# A nanobody against a Mop domain-containing protein

The target is a Mop domain-containing protein from a Gemmatimonadota bacterium, possibly a single domain of it.

Target sequence: MTPENLFRVDLPAGDGVKTVRVGSIALVVMTDRTGPAVVAVPPTDIFVSREPLPSSARNVFKGRVTGMAIEHRGAGVHVRADMGGVELVAAVTAEAAQDLALNPGGAVVFSFKATAVQVF

Starting nanobody: QVQLVESGGGLVQPGGSLRLSCAASGFTISNYRMGWYRQAPGKQRELVARFVSPTNIKYADSVKGRFTISGDNAKNTVYLQMNSLKPEDTAVYYCNAKSLIVSPSRPRPQYWGQGTQVTVSS

Folding the sequences together gives this model.
Amino acid sequence: MTPENLFRVDLPAGDGVKTVRVGSIALVVMTDRTGPAVVAVPPTDIFVSREPLPSSARNVFKGRVTGMAIEHRGAGVHVRADMGGVELVAAVTAEAAQDLALNPGGAVVFSFKATAVQVF
Amino acid sequence: QVQLVESGGGLVQPGGSLRLSCAASGFTISNYRMGWYRQAPGKQRELVARFVSPTNIKYADSVKGRFTISGDNAKNTVYLQMNSLKPEDTAVYYCNAKSLIVSPSRPRPQYWGQGTQVTVSS
């Protein structure tokens, strides 16, 4: 079991919505936790689109597809993308990948809610 | 409020042409897979054409070469140009929109219009 989208971070003080740096990108996280932690974003909680979403998700990253793999233990396609030097993985259906014309080197937008970020 | 309004249906002789329009409000068509479906009496609804972009279009085999789907982002409208119409094309034609914002953990929002009747009869 190799978790996807796992990052070591240092959570700022305070409760609620926080911003934390992961390499060159900033994650928006909903947590009461402070200090060193591990954050994870489930690939199934990432929305994939070709253009930025209208405003509901606090985390919105533009990047390029670096790879795609069929997930034979689950449903769908794992799409890997480079988001300013940080790799994120999203899970989509084969129909959705075809509709979006996802290919390596192609532009893509990943979006997810602050509440989708898990804190350990 | 999301709305899809079809127009352009009617009665036409075999070999004739019609142009259907689907005007969308409440969303931007460029964020959706737009499509035309049809349903003849007593039959299941079937795909006619789907449009994502000028380079990502699908047609049912029965309409290839006769029908053309296109989108106009400025008017937020999708069209179906139907040429060389046959009696077999008689049906209610429905506009459909399915979100291009995707995740397998959540359903893609999908919307249907009320339909417009196309009747091809001599």
């Amino acid at each position: 079991m190799t978790p996807e989208n796992l990052f070591r971070v240092d959570l700022p003080a305070g409760d609620g919505v926080k911003t934390v740096r992961v390499g060159s990108i900033a994650l928006v996280v909903m947590t009461d936790r402070t200090g060193p932690a591990v954050v994870a974003v489930p690939p199934t909680d990432i929305f994939v689109s070709r253009e930025p979403l209208p405003s509901s998700a606090r985390n919105v990253f533009k990047g390029r597809v670096t790879g795609m793999a069929i997930e034979h233990r689950g449903a769908g396609v794992h799409v890997r993308a480079d988001m300013g030097g940080v790799e994120l993985v999203a899970a989509v259906t084969a129909e959705a990948a075809q509709d979006l014309a996802l290919n390596p080197g192609g532009a893509v937008v990943f979006s997810f809610k602050a509440t989708a970020v898990q804190v350990f | 409020q999301v709305q899809l309004v079809e127009s352009g249906g009617g009665l036409v002789q075999p070999g004739g042409s019609l142009r259907l329009s689907c005007a969308a409000s409440g969303f931007t068509i460029s964020n959706y897979r737009m499509g035309w479906y049809r349903q003849a009496p007593g039959k299941q609804r079937e795909l006619v054409a789907r449009f994502v972009s000028p380079t990502n279009i699908k047609y049912a085999d029965s309409v290839k070469g006769r029908f053309t789907i296109s989108g106009d982002n400025a008017k937020n409208t999708v069209y179906l140009q139907m040429n060389s119409l046959k009696p077999e094309d008689t049906a209610v034609y429905y506009c459909n929109a399915k979100s291009l914002i995707v995740s397998p953990s959540r359903p893609r929002p999908q919307y249907w219009g009320q339909g417009t009747q196309v009747t091809v009869s001599s």

The target's site combines a helix bearing acidic Glu95 and Asp99 with a largely nonpolar surface around Thr44, Phe47, Val48, Leu53 and Val92. The binder meets it mainly through CDR3. Numbering is sequential along each chain, with no antibody scheme applied.

All structures and outcomes here are computed, and none has been tested experimentally. Each mutant is made from, and compared with, the best design so far, called the incumbent. Changes are always to binder residues.

## The acidic helix and the surface around Phe47

Mutant 1 has aspartate in place of Asn56, which hydrogen-bonds to the backbone of target Asp99, and leucine in place of Lys98, which forms a salt bridge with target Glu95. The pair is predicted to be damaging. No reliable complex emerges, perhaps because the binder becomes more negative opposite an acidic helix.

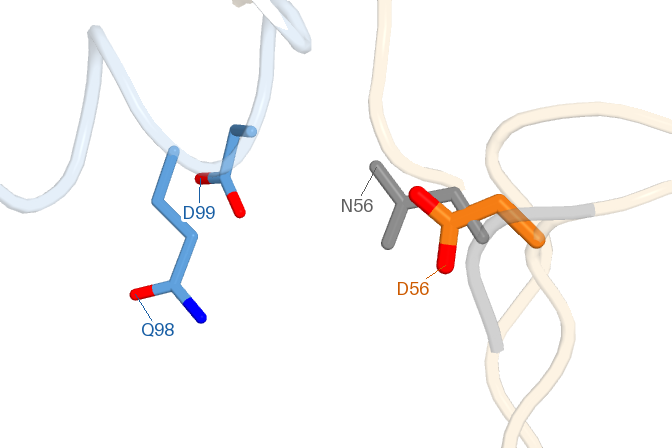
Aspartate in place of Asn56 near target Gln98 and Asp99, with the old side chain gray, the new one orange and target residues blue. Dashes in these pictures mark polar contacts in a single prediction; the text counts only contacts that most of the models share.

Mutant 2 puts asparagine in place of Leu100, which rests against the target's Asp99 and Leu100, and tryptophan in place of Ile101, which touches target Phe47 and Leu53. The result is a predicted loss. The binder's placement is uncertain; added polarity and bulk could each disturb nonpolar packing.

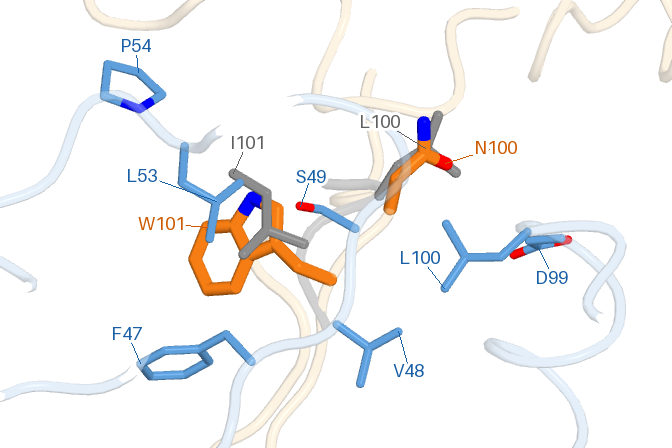
Asparagine in place of Leu100 and tryptophan in place of Ile101, near target Phe47, Leu53 and Asp99.

Mutant 3 carries serine in place of Val102 and lysine in place of Arg108. The valine pairs its backbone with target Val48 and touches Val92 and Ala96, while the arginine bridges target Glu95 and Asp99. This is computed to be unfavorable, and the new contacts are unresolved. Serine offers less nonpolar surface, and lysine may span the acids less well.

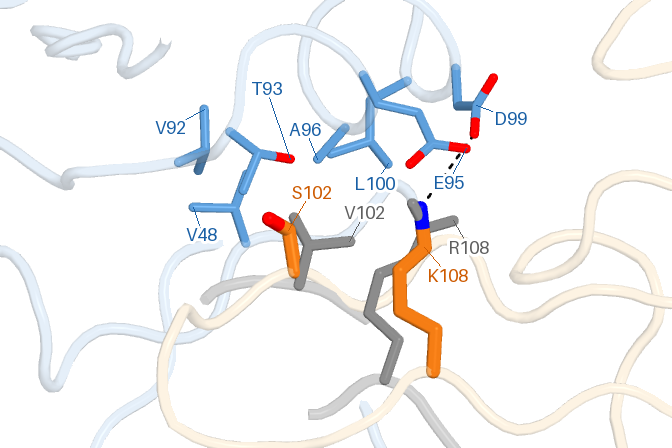
Serine in place of Val102 and lysine in place of Arg108, near target Val48, Val92 and Glu95.

Mutant 4 has phenylalanine in place of Leu100, beside the target's Asp99 and Leu100, and asparagine in place of Ser103, which touches target Phe47 and hydrogen-bonds to the Thr44 backbone. A predicted loss follows, with no dependable arrangement. Either larger side chain might crowd the loop.

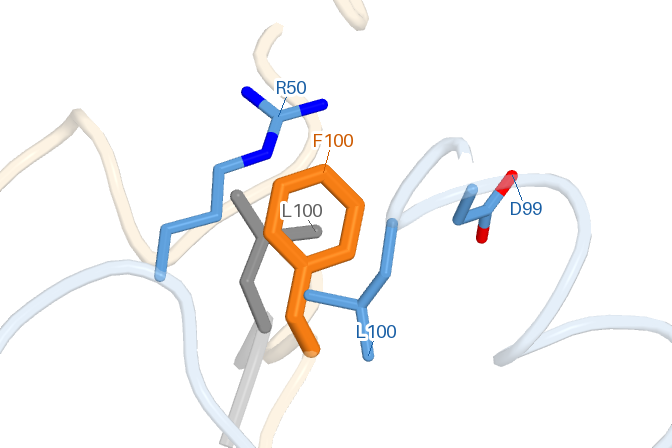
Phenylalanine in place of binder Leu100, near the target's Arg50, Asp99 and Leu100.

Mutant 5 puts isoleucine in place of Leu100, against those same helix residues, and leucine in place of Arg106, which lies against target Phe47. The changes are predicted to be damaging. The geometry is too uncertain to show why, though side-chain shape may matter at either position.

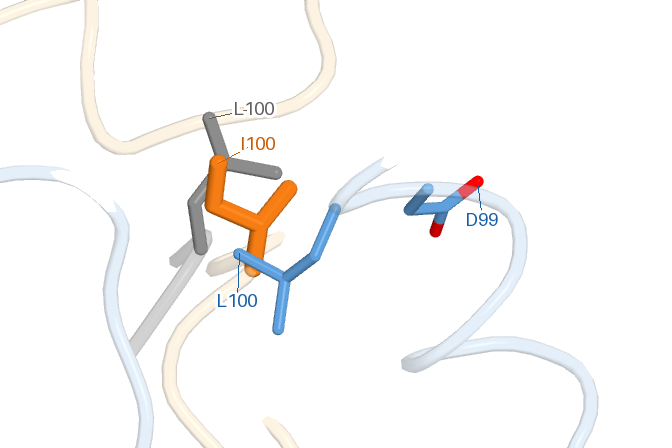
Isoleucine in place of binder Leu100, near the target's Asp99 and Leu100.

## CDR1, CDR2 and the flanks of CDR3

Mutant 6 has lysine in place of Arg33, which forms salt bridges with target Glu95 and Asp99, and alanine in place of Val52, which only grazes Asp99. The pair is predicted to be tolerated, without clear gain, so the incumbent stays. Lysine keeps the bridges, suggesting that positive charge is what counts here. Ala52 touches Asp99 and makes a backbone hydrogen bond to target Arg50.

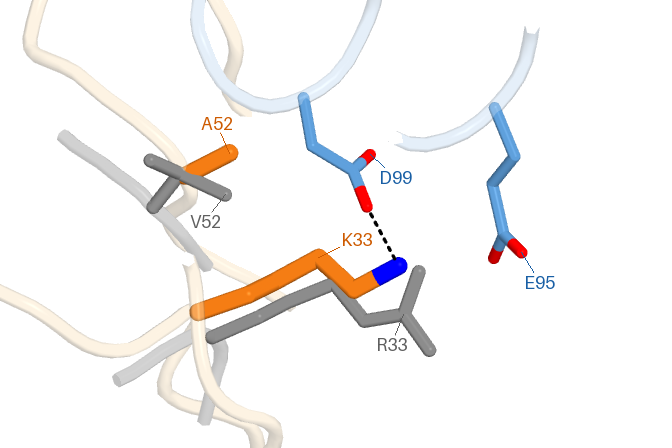
Lysine in place of Arg33 and alanine in place of Val52, near target Glu95 and Asp99.

Mutant 7 combines alanine in place of Ser103, a partner of target Thr44 and Phe47, with leucine in place of Arg108, a partner of target Glu95 and Asp99. It is computed to be unfavorable and cannot be placed reliably. Leucine cannot form salt bridges, a plausible cause, though the changes are not separated.

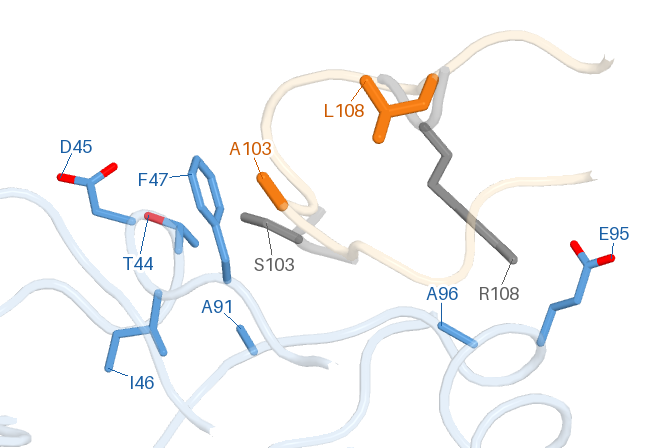
Alanine in place of Ser103 and leucine in place of Arg108, near target Thr44, Phe47 and Glu95.

Mutant 8 has tyrosine in place of Val52, just within reach of target Asp99, and glutamate in place of Ile101, against target Phe47 and Leu53. The outcome is a predicted loss, with the complex poorly defined. A carboxylate probably suits that nonpolar patch badly, and tyrosine may be too large.

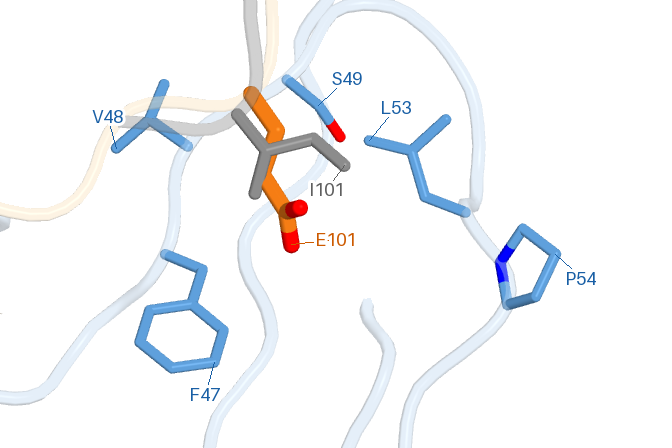
Glutamate in place of Ile101, near target Phe47, Ser49 and Leu53.

Mutant 9 puts tyrosine in place of both Asn31, which brushes target Glu51, and Arg33, which pairs with target Glu95 and Asp99. This is predicted to be damaging. No trustworthy contacts result, but removing a positive charge beside the acids is a likely contributor.

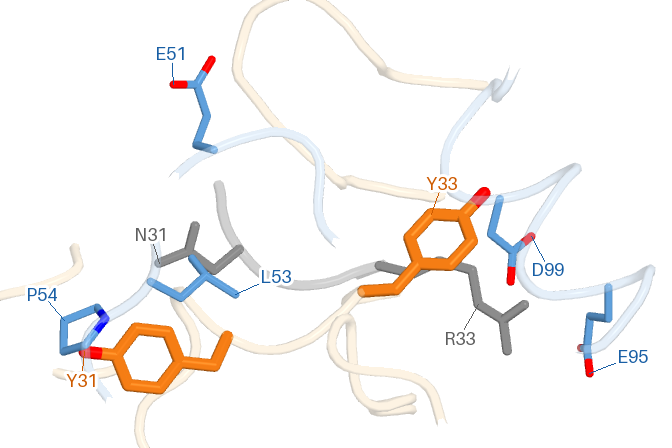
Tyrosine in place of Asn31 and Arg33, near target Glu51, Glu95 and Asp99.

Mutant 10 has isoleucine in place of Leu100, next to the target's Asp99 and Leu100, and threonine in place of Ile101, next to target Phe47 and Leu53. The combination is computed to be unfavorable. Its placement is unclear; altered branching or the added hydroxyl might loosen the packing.

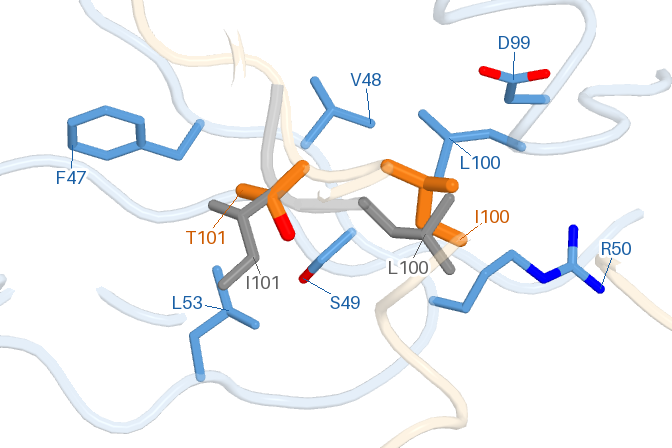
Isoleucine in place of Leu100 and threonine in place of Ile101, near target Phe47, Leu53 and Asp99.

## CDR3 along the Phe47 strand

Mutant 11 carries valine in place of Ile101, which touches target Phe47 and Leu53, and aspartate in place of Ser103, which meets Phe47 and the target's Thr44 backbone. It brings a large predicted gain and becomes the incumbent. Val101 keeps Leu53, and Asp103 keeps Phe47 without the hydrogen bond. Binder Pro104 trades target Ala91 and Val92 for Asp45, Ile46 and Phe47, while binder Val102 leaves target Ala96. The loop may settle differently, but these contacts do not clearly explain the gain.

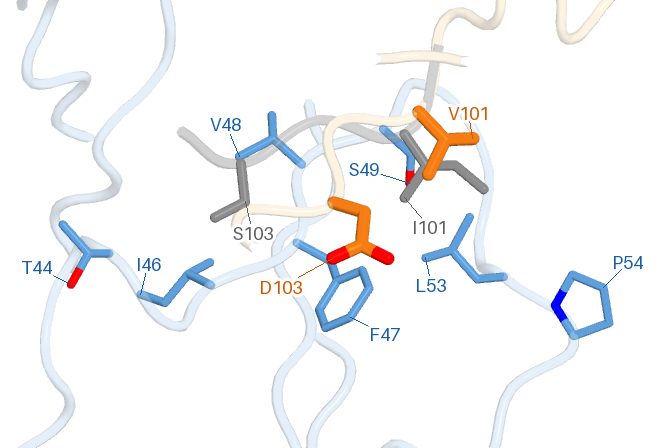
Valine in place of Ile101 and aspartate in place of Ser103, near target Thr44, Phe47 and Leu53.

Mutant 12 has aspartate in place of Val102, against target Val48 and Val92, and glutamate in place of Asp103, against target Phe47. The predicted loss is large. Backbone pairing with Val48 survives, but Glu103 hardly reaches Phe47, and the Leu100 residues of binder and target separate. Placing a charge against target Val92 and Ala96 is probably costly.

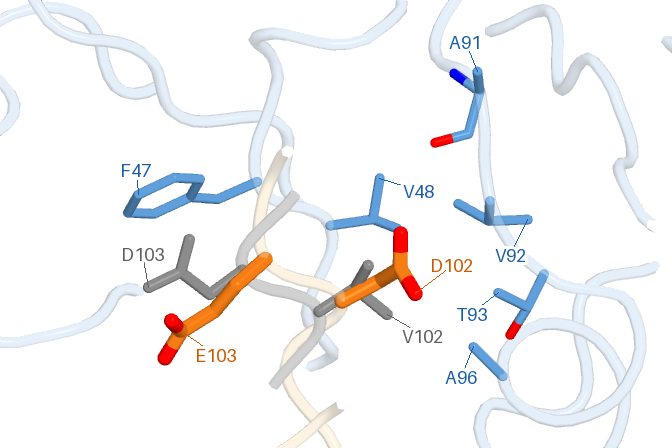
Aspartate in place of Val102 and glutamate in place of Asp103, near target Phe47, Val48 and Val92.

## Around target Leu53 and Asp99

Mutant 13 puts alanine in place of Val52, which skims target Arg50 and Asp99, and isoleucine back in place of Val101, which touches target Leu53. This is predicted to be advantageous, and both changes carry forward. Ile101 still meets Leu53, while Ala52 and binder Arg108 now nestle against Asp99. The smaller alanine may allow a closer approach, although neither change is tested alone.

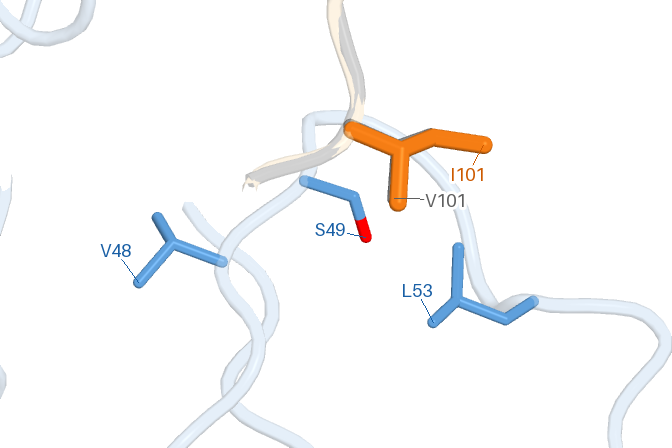
Isoleucine in place of Val101, near target Val48, Ser49 and Leu53.

Mutant 14 has asparagine in place of both Arg33 and Arg108, each salt-bridged to target Glu95 and Asp99. It is computed to be strongly unfavorable, and no credible complex remains. Short, neutral amides presumably cannot replace the arginines' reach and charge.

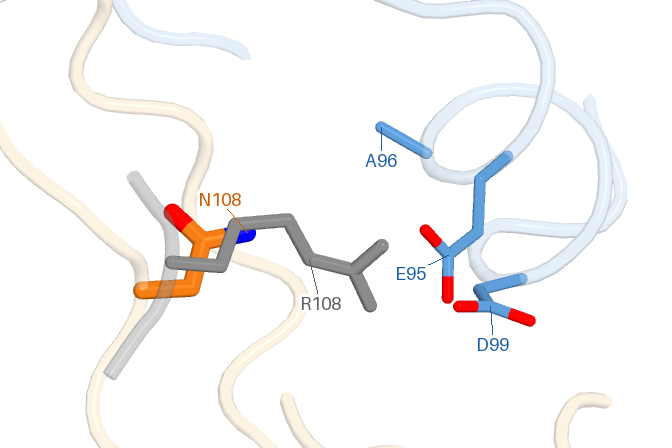
Asparagine in place of Arg108, near target Glu95, Ala96 and Asp99.

## The CDR3 tip between target Thr44 and Ala91

Mutant 15 has alanine in place of Asp103, against target Phe47, and leucine in place of Pro104, which lies along target Thr44 through Phe47. A predicted gain makes it the incumbent. Ala103 keeps Phe47. Leu104 forms backbone hydrogen bonds with target Thr44 and Ala91 and also touches Val92 and Thr93. Binder Ser105 bonds to the Thr44 backbone, and binder Val102 regains target Ala96. Leucine supplies the backbone NH that proline lacks, which may help, though alanine could also contribute.

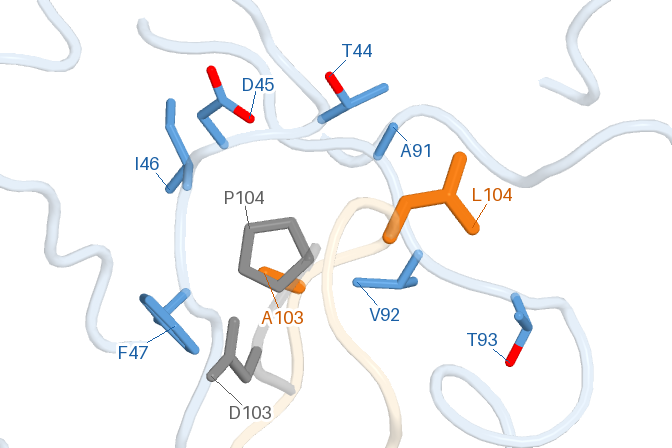
Alanine in place of Asp103 and leucine in place of Pro104, near target Thr44, Phe47 and Ala91.

Mutant 16 puts lysine in place of Val102, which meets target Val48, Val92 and Ala96, and arginine in place of Ser105, which hydrogen-bonds to target Thr44 and Asp45. The pair is predicted to be severely damaging. Lys102 retains the backbone pairing but brings charge into nonpolar surroundings, and Arg105 touches Thr44 without serine's hydrogen bonds. These costs apparently outweigh a new bond from binder Ser30 to target Glu51.

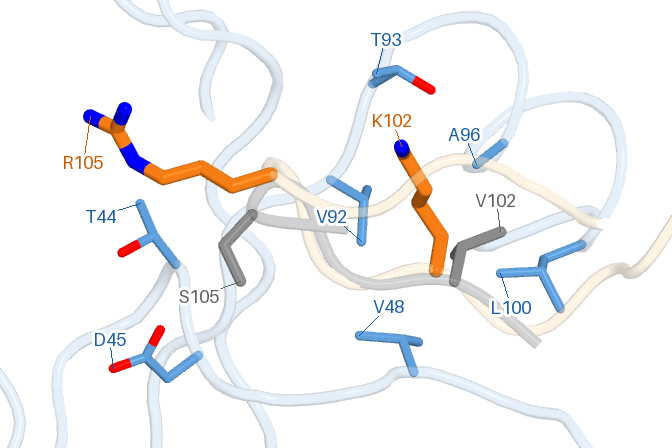
Lysine in place of Val102 and arginine in place of Ser105, near target Thr44, Val48 and Val92.

Mutant 17 has valine in place of Leu100, against the target's Asp99 and Leu100, and asparagine in place of Leu104, against target Thr44 and Ala91 through Thr93. A large predicted loss results, leaving the binder's position uncertain. Both changes remove nonpolar surface, which may be the reason.

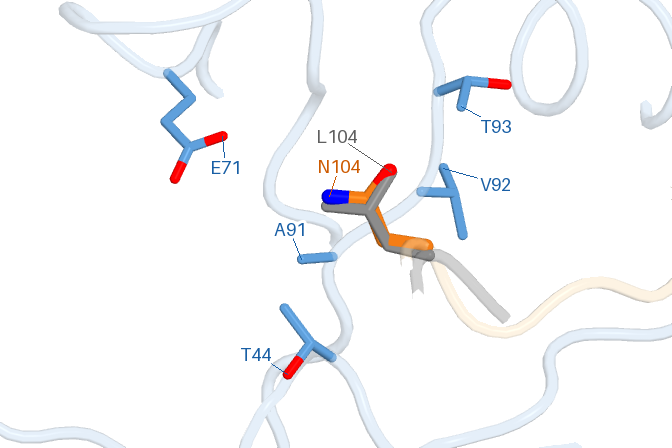
Asparagine in place of Leu104, near target Thr44, Ala91, Val92 and Thr93.

## The whole interface

Mutant 15 is the best design overall, a large predicted gain over the start. It has alanine in place of Val52 and Ser103, and leucine in place of Pro104.

Final nanobody: QVQLVESGGGLVQPGGSLRLSCAASGFTISNYRMGWYRQAPGKQRELVARFASPTNIKYADSVKGRFTISGDNAKNTVYLQMNSLKPEDTAVYYCNAKSLIVALSRPRPQYWGQGTQVTVSS

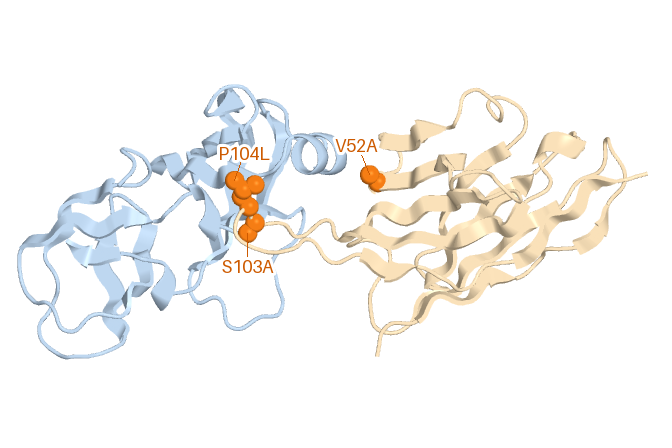
The final complex, with the target pale blue, the binder pale orange and side chains that differ from the start as orange spheres.

The predictions favor positive side chains facing target Glu95 and Asp99, supplied by binder Arg33, Lys98 and Arg108; lysine appears acceptable at position 33. Nearby, a small Ala52 and a hydrogen-bonding Asn56 complete the binder's contact with the helix.

They also favor a nonpolar CDR3 stretch: Leu100 against the helix, Ile101 against target Phe47 and Leu53, and Val102 and Leu104 around target Val92. Alanine suffices at position 103. Binder residues 102, 104 and 105 pair with the target's backbone, and serine's small hydroxyl suits position 105.

Since changes come in pairs, single-position preferences remain inferences. The predictions favor avoiding charge at binder positions 101 and 102, polar or reshaped replacements for the two leucines, bulk at position 105, and any loss of positive charge opposite the acidic helix.